Designing a minibinder against a DUF6572 domain-containing protein

The target is a DUF6572 domain-containing protein from Hyphomicrobiales.

Target sequence: MSLSDFTSIDLITRLPGVSSRVGLVIYDNGDIADDAERESALRRKLSAYLLFVVSGQFAKAYPSVADCELSAEVVCATPPTEAMKQMEAVHAPGIPDFVLPVNVTEDAAFRARFGLSDRRPLPR

Starting binder sequence: QKKSFKINVGPLKPPDGEEVDVLVSPENSIRLFGLEVLVPKDALEKNKTYRLRFEDGYAYVID

The predicted pose of the binder on its target:
Amino acid sequence: MSLSDFTSIDLITRLPGVSSRVGLVIYDNGDIADDAERESALRRKLSAYLLFVVSGQFAKAYPSVADCELSAEVVCATPPTEAMKQMEAVHAPGIPDFVLPVNVTEDAAFRARFGLSDRRPLPR
Amino acid sequence: QKKSFKINVGPLKPPDGEEVDVLVSPENSIRLFGLEVLVPKDALEKNKTYRLRFEDGYAYVID
Repeated sequence: MSLSDFTSIDLITRLPGVSSRVGLVIYDNGDIADDAERESALRRKLSAYLLFVVSGQFAKAYPSVADCELSAEVVCATPPTEAMKQMEAVHAPGIPDFVLPVNVTEDAAFRARFGLSDRRPLPR
Repeated sequence: QKKSFKINVGPLKPPDGEEVDVLVSPENSIRLFGLEVLVPKDALEKNKTYRLRFEDGYAYVID
């Protein structure tokens, strides 16, 4: 749920409107008040997801989407800091051809972009 | 039997205590609130319906 909880499975979803892309959704629920702590926690979680991908663990866990383009989708319940907004990618040292794109958005913008307004649709 | 399977669905703001039935697709995904959510391999059986309950931002399987 929060940035400090990088050991749980967050939401992994196909991104609506963007074919063949899968989002590794990171929820920043605003529970870390200190900007430096918040930024550090986000970097740690991004590094953990990058390792999850480059180690081959993602492809083993999600084989049906192993060949899809990936991005880290950081969803912030409170306005992100300037440093967070400038995080555009995570790069693996020693694997120069792999870059994990990072998109930092506010909760309302994420929900609007993907049709997840405050209404709850019925599950299918 | 792994009774501890759960997915963090906090960004979707699910209503606590509600239950839904989901069908696991052949691609190992379920549909929640209009999104195709991926399930880890072997966490759930493909082509099987599970009942999920929402609690504290998580969706977990109930029997």

All structures and binding outcomes described here come from computation, and none has been measured.

Candidate 1. The replacement is L to F at position 38, and the modelled interface improves. This residue sits in the binder's third strand, where its backbone hydrogen-bonds to that of target I12. The leucine packs against target I12, T13, Y62 and V65, and the phenylalanine keeps all of these while also reaching R14. Elsewhere, binder E27 and F33 gain contact with target S64 and L122, while binder L35 and K41 lose their packing on target P16 and A61. The broader aromatic ring probably covers this largely nonpolar patch more fully. The design with F38 becomes the incumbent, the best so far and the base for further replacements.

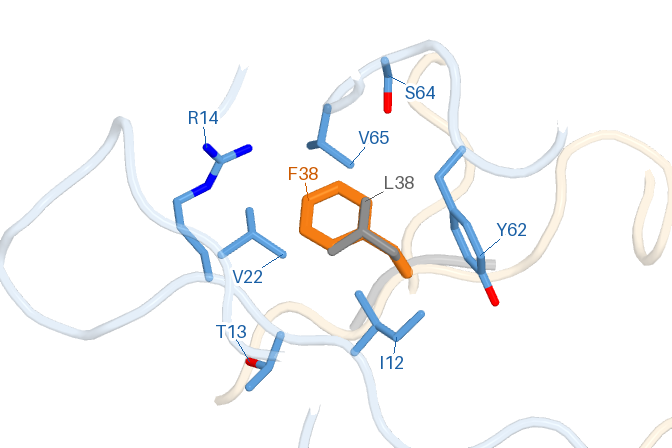
L to F at position 38 near target I12, T13, R14, Y62 and V65, with the old side chain in gray, the new one in orange and target residues in blue. The close-ups each come from a single predicted structure, whose polar contacts are dashed; the text follows the consensus of the predictions, so the two can differ.

Candidate 2. With E to D at position 36, the binder is about as likely to bind as the incumbent, by the model. In the same binder strand, E36 makes a backbone hydrogen bond to target T13 and engages target R14 through backbone pairing, packing and a salt bridge. Aspartate keeps the negative charge but is one carbon shorter, and only the bond to T13 survives. The contacts do not explain why losing R14 costs so little here. E36 stays.

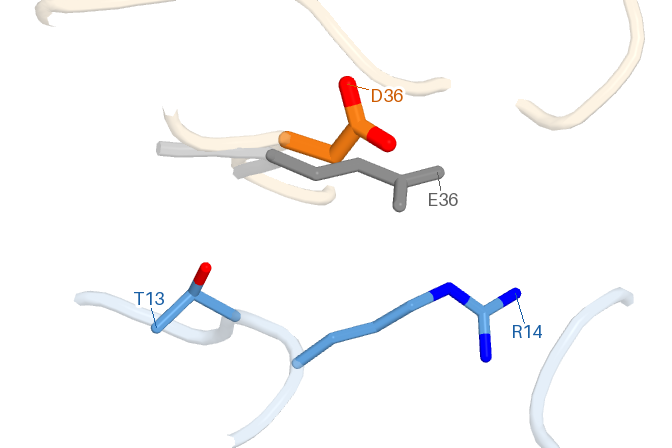
E to D at position 36, shown with target T13 and R14.

Candidate 3. Changing G to A at position 10 is predicted to stabilize the complex. The glycine, in a binder loop, only grazes target Y27, whereas alanine packs against it. A methyl group offers the aromatic ring a small nonpolar surface, and alanine also allows fewer backbone conformations than glycine. Either effect could contribute. A10 joins F38 in the incumbent.

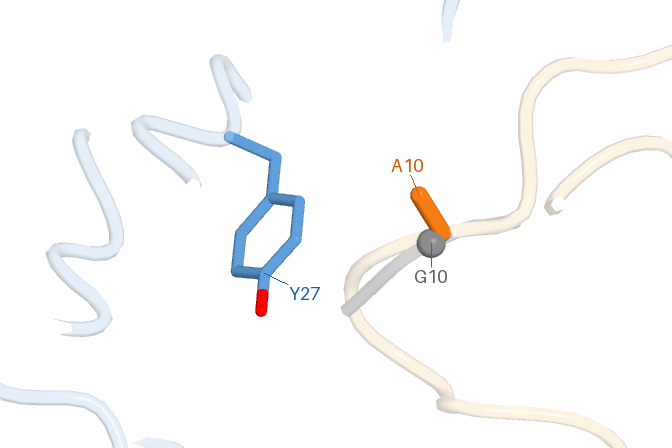
G to A at position 10, beside target Y27.

Candidate 4. Next comes P to A at position 11, which leaves the modelled interface about as good as before. In the binder loop, the proline ring lies against a nonpolar group of target residues: L11, V25, Y27 and F110. Alanine still meets the aromatic Y27 and F110 but no longer reaches L11 or V25. This suggests that the aromatic contacts are enough at this stage, though the smaller residue brings no advantage. The incumbent keeps P11.

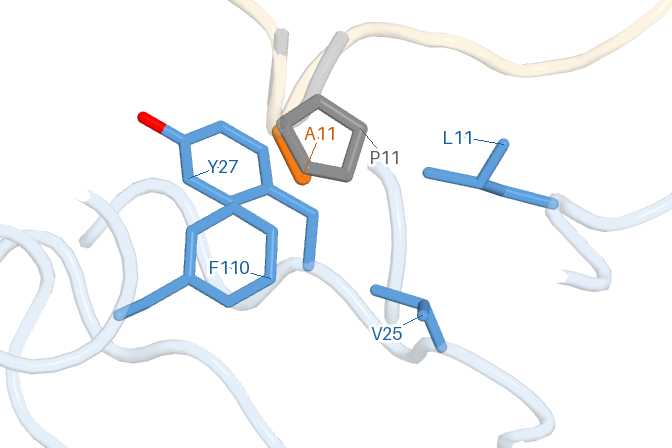
P to A at position 11, among target L11, V25, Y27 and F110.

Candidate 5. After I to P at position 7, the binder is more likely to bind, by the model. Neither residue does much directly: isoleucine brushes target I9 and D10, and proline brushes target D10 and L11. The larger changes are in the neighbours along this binder loop. Binder N8 gains a backbone hydrogen bond with target D10 and packs on target D10 and Y27. Meanwhile binder F5 loses its packing on target I9, and binder K6 loses its packing on target S8 and its backbone bond with I9. Proline restricts the backbone, so it plausibly holds the loop in a shape that seats N8 better. P7 is carried forward with A10 and F38.

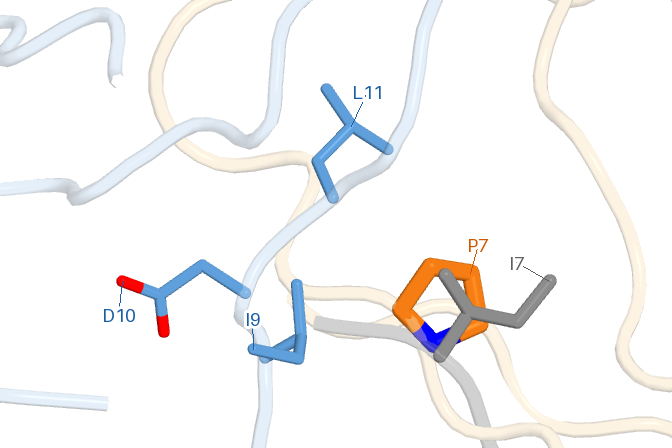
I to P at position 7, near target I9, D10 and L11.

Candidate 6. Replacing V to A at position 9 is predicted neither to stabilize nor to destabilize the complex appreciably. The valine, in the same binder loop, has only a glancing contact with target L11, and alanine has no lasting contact with the target. Binder Y58 also loses its hydrogen bond and packing with target M1. These interactions appear dispensable in this variant, but nothing is gained, so V9 remains.

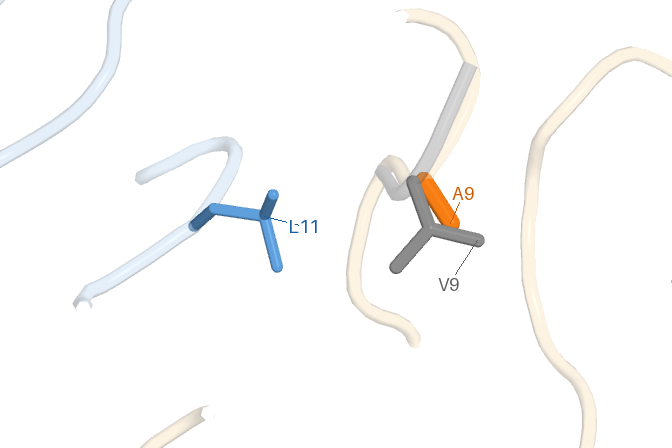
V to A at position 9, shown with target L11.

Candidate 7. The replacement is E to S at position 36, and the modelled interface deteriorates sharply. The glutamate bonds to target T13 and holds target R14 through both its backbone and its side chain. With serine, the model finds no reliable placement for the binder, so there are no new contacts to compare. Serine is short and uncharged and cannot form a salt bridge, which may be part of the reason. Aspartate lost that bridge harmlessly in candidate 2, however, on an earlier incumbent, so the bridge alone is not a full explanation. E36 is retained.

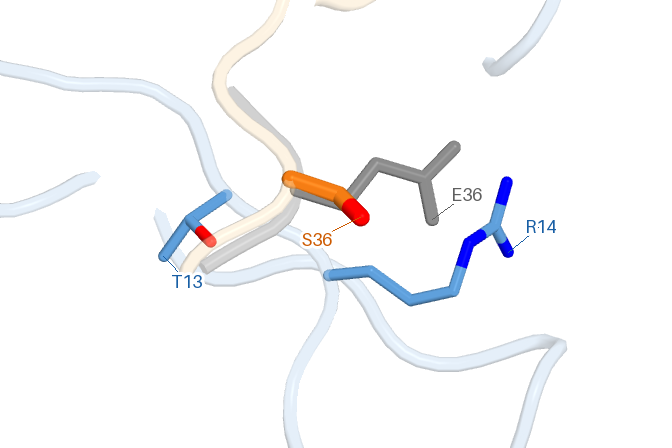
E to S at position 36, shown with target T13 and R14.

Candidate 8. With V to S at position 9, the binder is much less likely to bind, by the model. The faint contact with target L11 disappears, and binder Y58 lets go of target M1. Alanine caused the same losses without penalty, so the contacts do not account for the difference. One possibility is that this position needs a nonpolar side chain to support the binder's own loop, a role that suits a hydroxyl group poorly. The incumbent keeps V9.

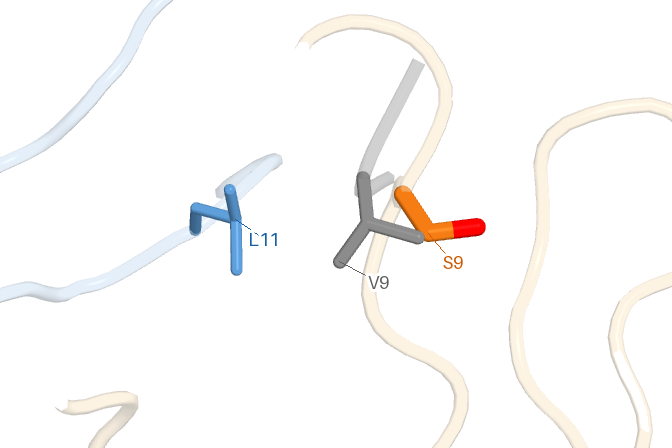
V to S at position 9, shown with target L11.

Candidate 9. Changing E to I at position 18 makes no real difference to the predicted stability of the complex. The glutamate, in the binder's first strand, hardly reaches target L122. Isoleucine packs against it, a natural pairing of nonpolar side chains, while binder Y58 loses its hydrogen bond to the backbone of target M1. The extra packing on this target loop brings no net benefit, and E18 stays.

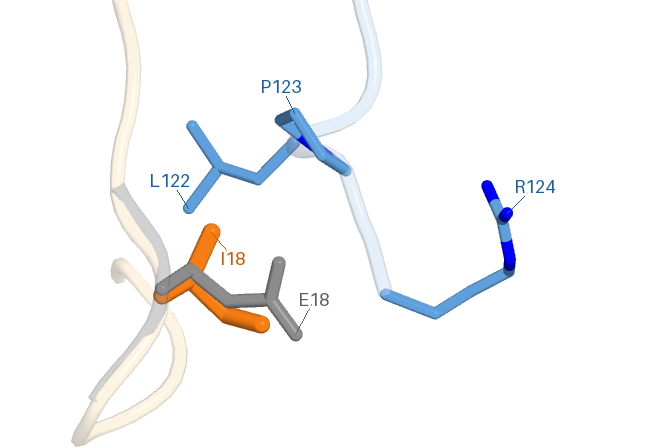
E to I at position 18, near target L122, P123 and R124.

Candidate 10. The replacement E to D at position 36 returns, now on an incumbent carrying P7 and A10, and it is predicted to destabilize the complex severely. Aspartate keeps the backbone hydrogen bonds with target T13 and R14 but loses the packing and salt bridge with R14. Farther away, binder N8 loses contact with target Y27. The same replacement was harmless in candidate 2, so its effect depends on the rest of the binder. Perhaps the remodelled loop leaves less freedom to accommodate a shorter side chain. E36 is kept, and the earlier neutral result proves a poor guide to this background.

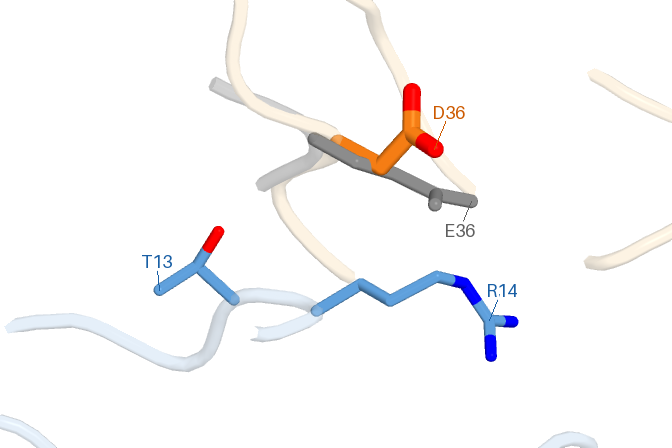
E to D at position 36, beside target T13 and R14.

Candidate 11. On replacing E to P at position 18, the modelled interface deteriorates greatly. The marginal contact with target L122 vanishes, and the binder shifts on the target. Binder P11 loses its packing on target F110, and binder K13 leaves target R111, losing both packing and a close approach of like charges. Since isoleucine is tolerated here, losing the glutamate is unlikely to be the cause. Proline lacks a backbone NH and fits poorly within strands, so it probably distorts the binder's first strand and displaces the nearby loop. E18 remains.

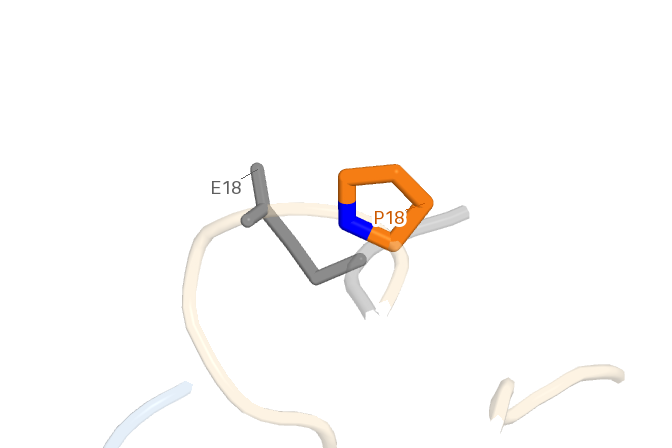
E to P at position 18, with the old binder laid onto the new pose and no target residue near enough to be drawn.

Candidate 12. With V to I at position 37, the binder is neither more nor less likely to bind, by the model. This residue lies between E36 and F38 in the binder's third strand, and both side chains pack on target L11. Both are nonpolar and branched close to the backbone, which suits a strand. The extra carbon finds no new partner, and the incumbent keeps V37.

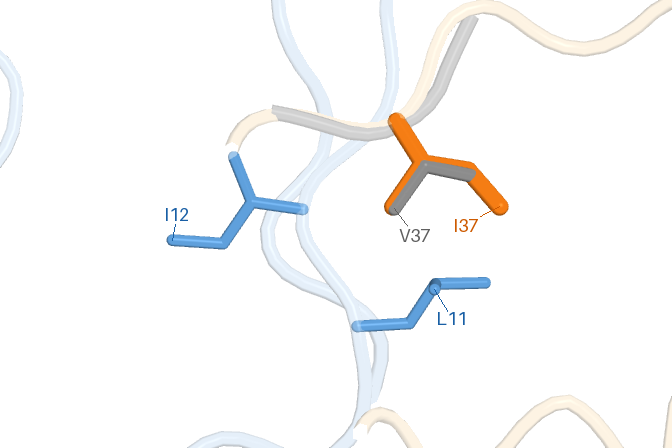
V to I at position 37, near target L11 and I12.

Candidate 13. The replacement is Y to F at position 58, and the modelled interface is essentially unchanged in quality. From the binder's fifth strand, the tyrosine packs on target M1 and hydrogen-bonds to its backbone. Phenylalanine, lacking the hydroxyl, keeps only the packing. The bond to the end of the target chain therefore seems to contribute little, in agreement with candidates 6 and 9. Y58 stays.

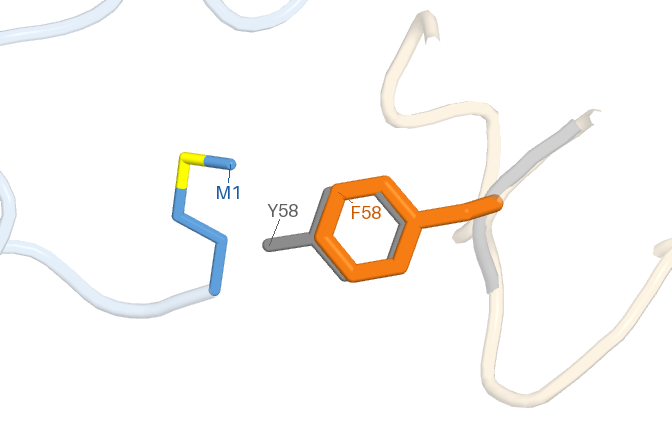
Y to F at position 58, beside target M1.

Candidate 14. Changing P to V at position 7 is predicted to destabilize the complex strongly. Valine skims target D10 and L11 just as proline does, and the losses are elsewhere. Binder N8 comes off target Y27, binder P11 comes off target V75, and binder Y58 loses its hydrogen bond to target M1. Valine is nonpolar and similar in size to proline, which points to the ring's hold on the backbone as the useful property. P7 is retained.

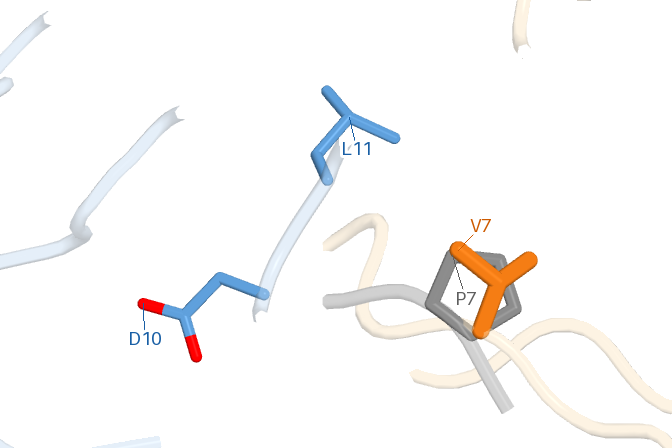
P to V at position 7, near target D10 and L11.

Candidate 15. After P to S at position 7, the binder is far less likely to bind, by the model. Serine likewise makes only slight contact with target D10 and L11. Binder N8 again loses target Y27, this time along with its backbone hydrogen bond to D10, and binder P11 again loses target V75. Isoleucine, valine and serine all fare worse than proline, whether polar or not, strengthening the inference that loop shape matters here. The incumbent keeps P7.

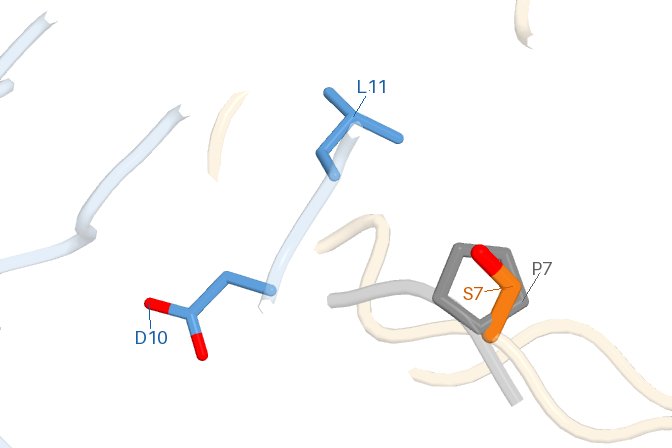
P to S at position 7, near target D10 and L11.

Candidate 16. Replacing K to H at position 13 leaves the predicted stability of the complex about level. The lysine, in a binder loop, packs on R111 of a target helix, placing positive charges close together. Histidine, usually uncharged at neutral pH, keeps the packing and forms a hydrogen bond to R111. That looks like better chemistry, but it yields no clear gain, perhaps because water screens the original repulsion. K13 remains.

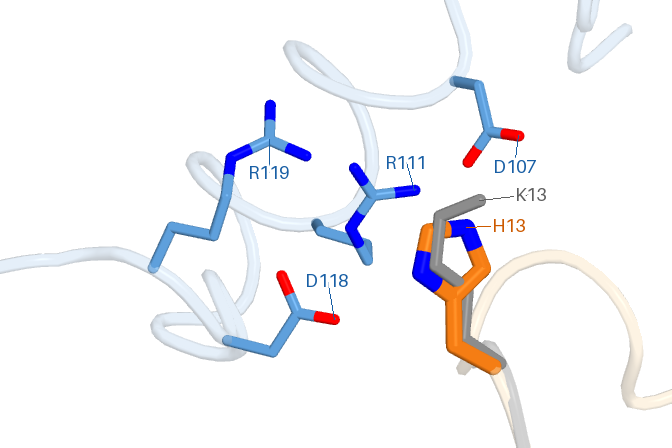
K to H at position 13, with target D107, R111, D118 and R119.

Candidate 17. With V to P at position 37, the modelled interface deteriorates drastically. Valine packs on target L11, whereas the proline variant has no dependable bound arrangement from which to read contacts. The flanking binder residues, E36 and F38, pair their backbones with target R14 and I12. A proline between them probably bends the strand and spoils that pairing, which the strand-friendly isoleucine would not do. V37 is kept.

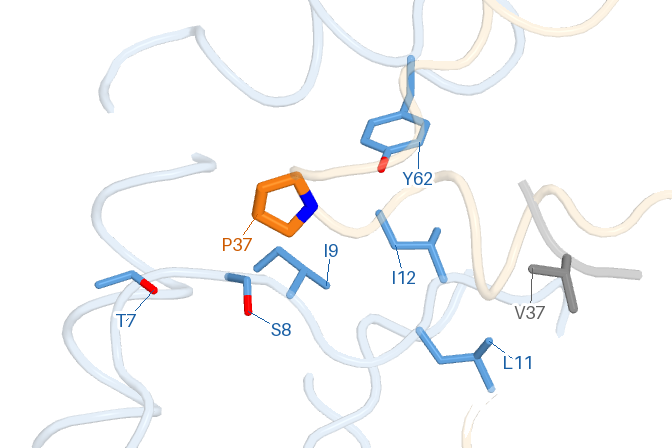
P replacing V at position 37, with the variant laid onto the earlier design's pose near target T7, S8, I9, L11, I12 and Y62.

Candidate 18. The replacement is P to V at position 40, and the binder is about as likely to bind as before, by the model. In the loop after the binder's third strand, proline packs on target Y62. Valine keeps that contact and adds target A61, without a clear benefit. Unlike position 7, this site seems content with a modest nonpolar side chain, with or without a ring. P40 stays.

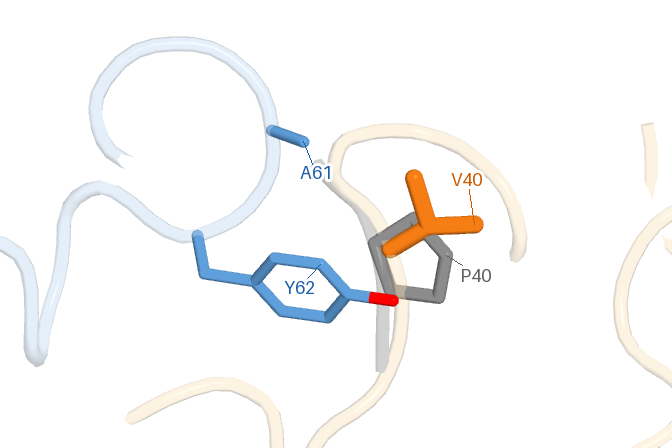
P to V at position 40, beside target A61 and Y62.

The best design overall is that of candidate 5, which combines L to F at position 38, G to A at position 10 and I to P at position 7. By the model, it is much more likely to bind than the starting design, and its interface is predicted with confidence.

Final binder sequence: QKKSFKPNVAPLKPPDGEEVDVLVSPENSIRLFGLEVFVPKDALEKNKTYRLRFEDGYAYVID

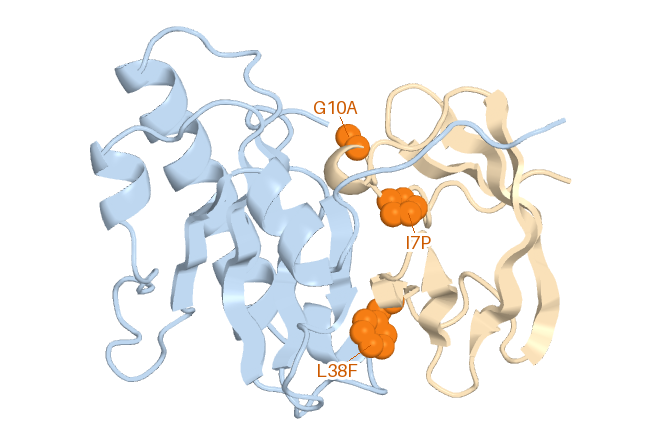
The whole final complex, with the target in pale blue, the binder in pale orange and the side chains that differ from the start as orange spheres.

Against this target, the predictions favor a binder strand that pairs with the target strand from I12 to R14. Binder position 36 is best served by glutamate, whose length and charge let it engage target R14. Position 37 takes a branched nonpolar residue, V or I, against target L11. Position 38 prefers phenylalanine to leucine for covering target I12, T13, R14, Y62 and V65. Just beyond, P or V at position 40 rests on target Y62, and binder K41 bonds to the backbone of target A61.

The predictions also favor a well-constrained binder loop against target Y27 and F110. That means proline at position 7, apparently to seat binder N8 on target D10 and Y27, a small nonpolar residue at position 9, alanine over glycine at position 10, and P or A at position 11. There is latitude at binder positions 13, 18 and 58, where H, I and F respectively change little. The replacements to avoid are proline at strand positions 18 and 37, serine at position 9, valine or serine in place of P7, and a shorter side chain at position 36, even one that keeps the charge.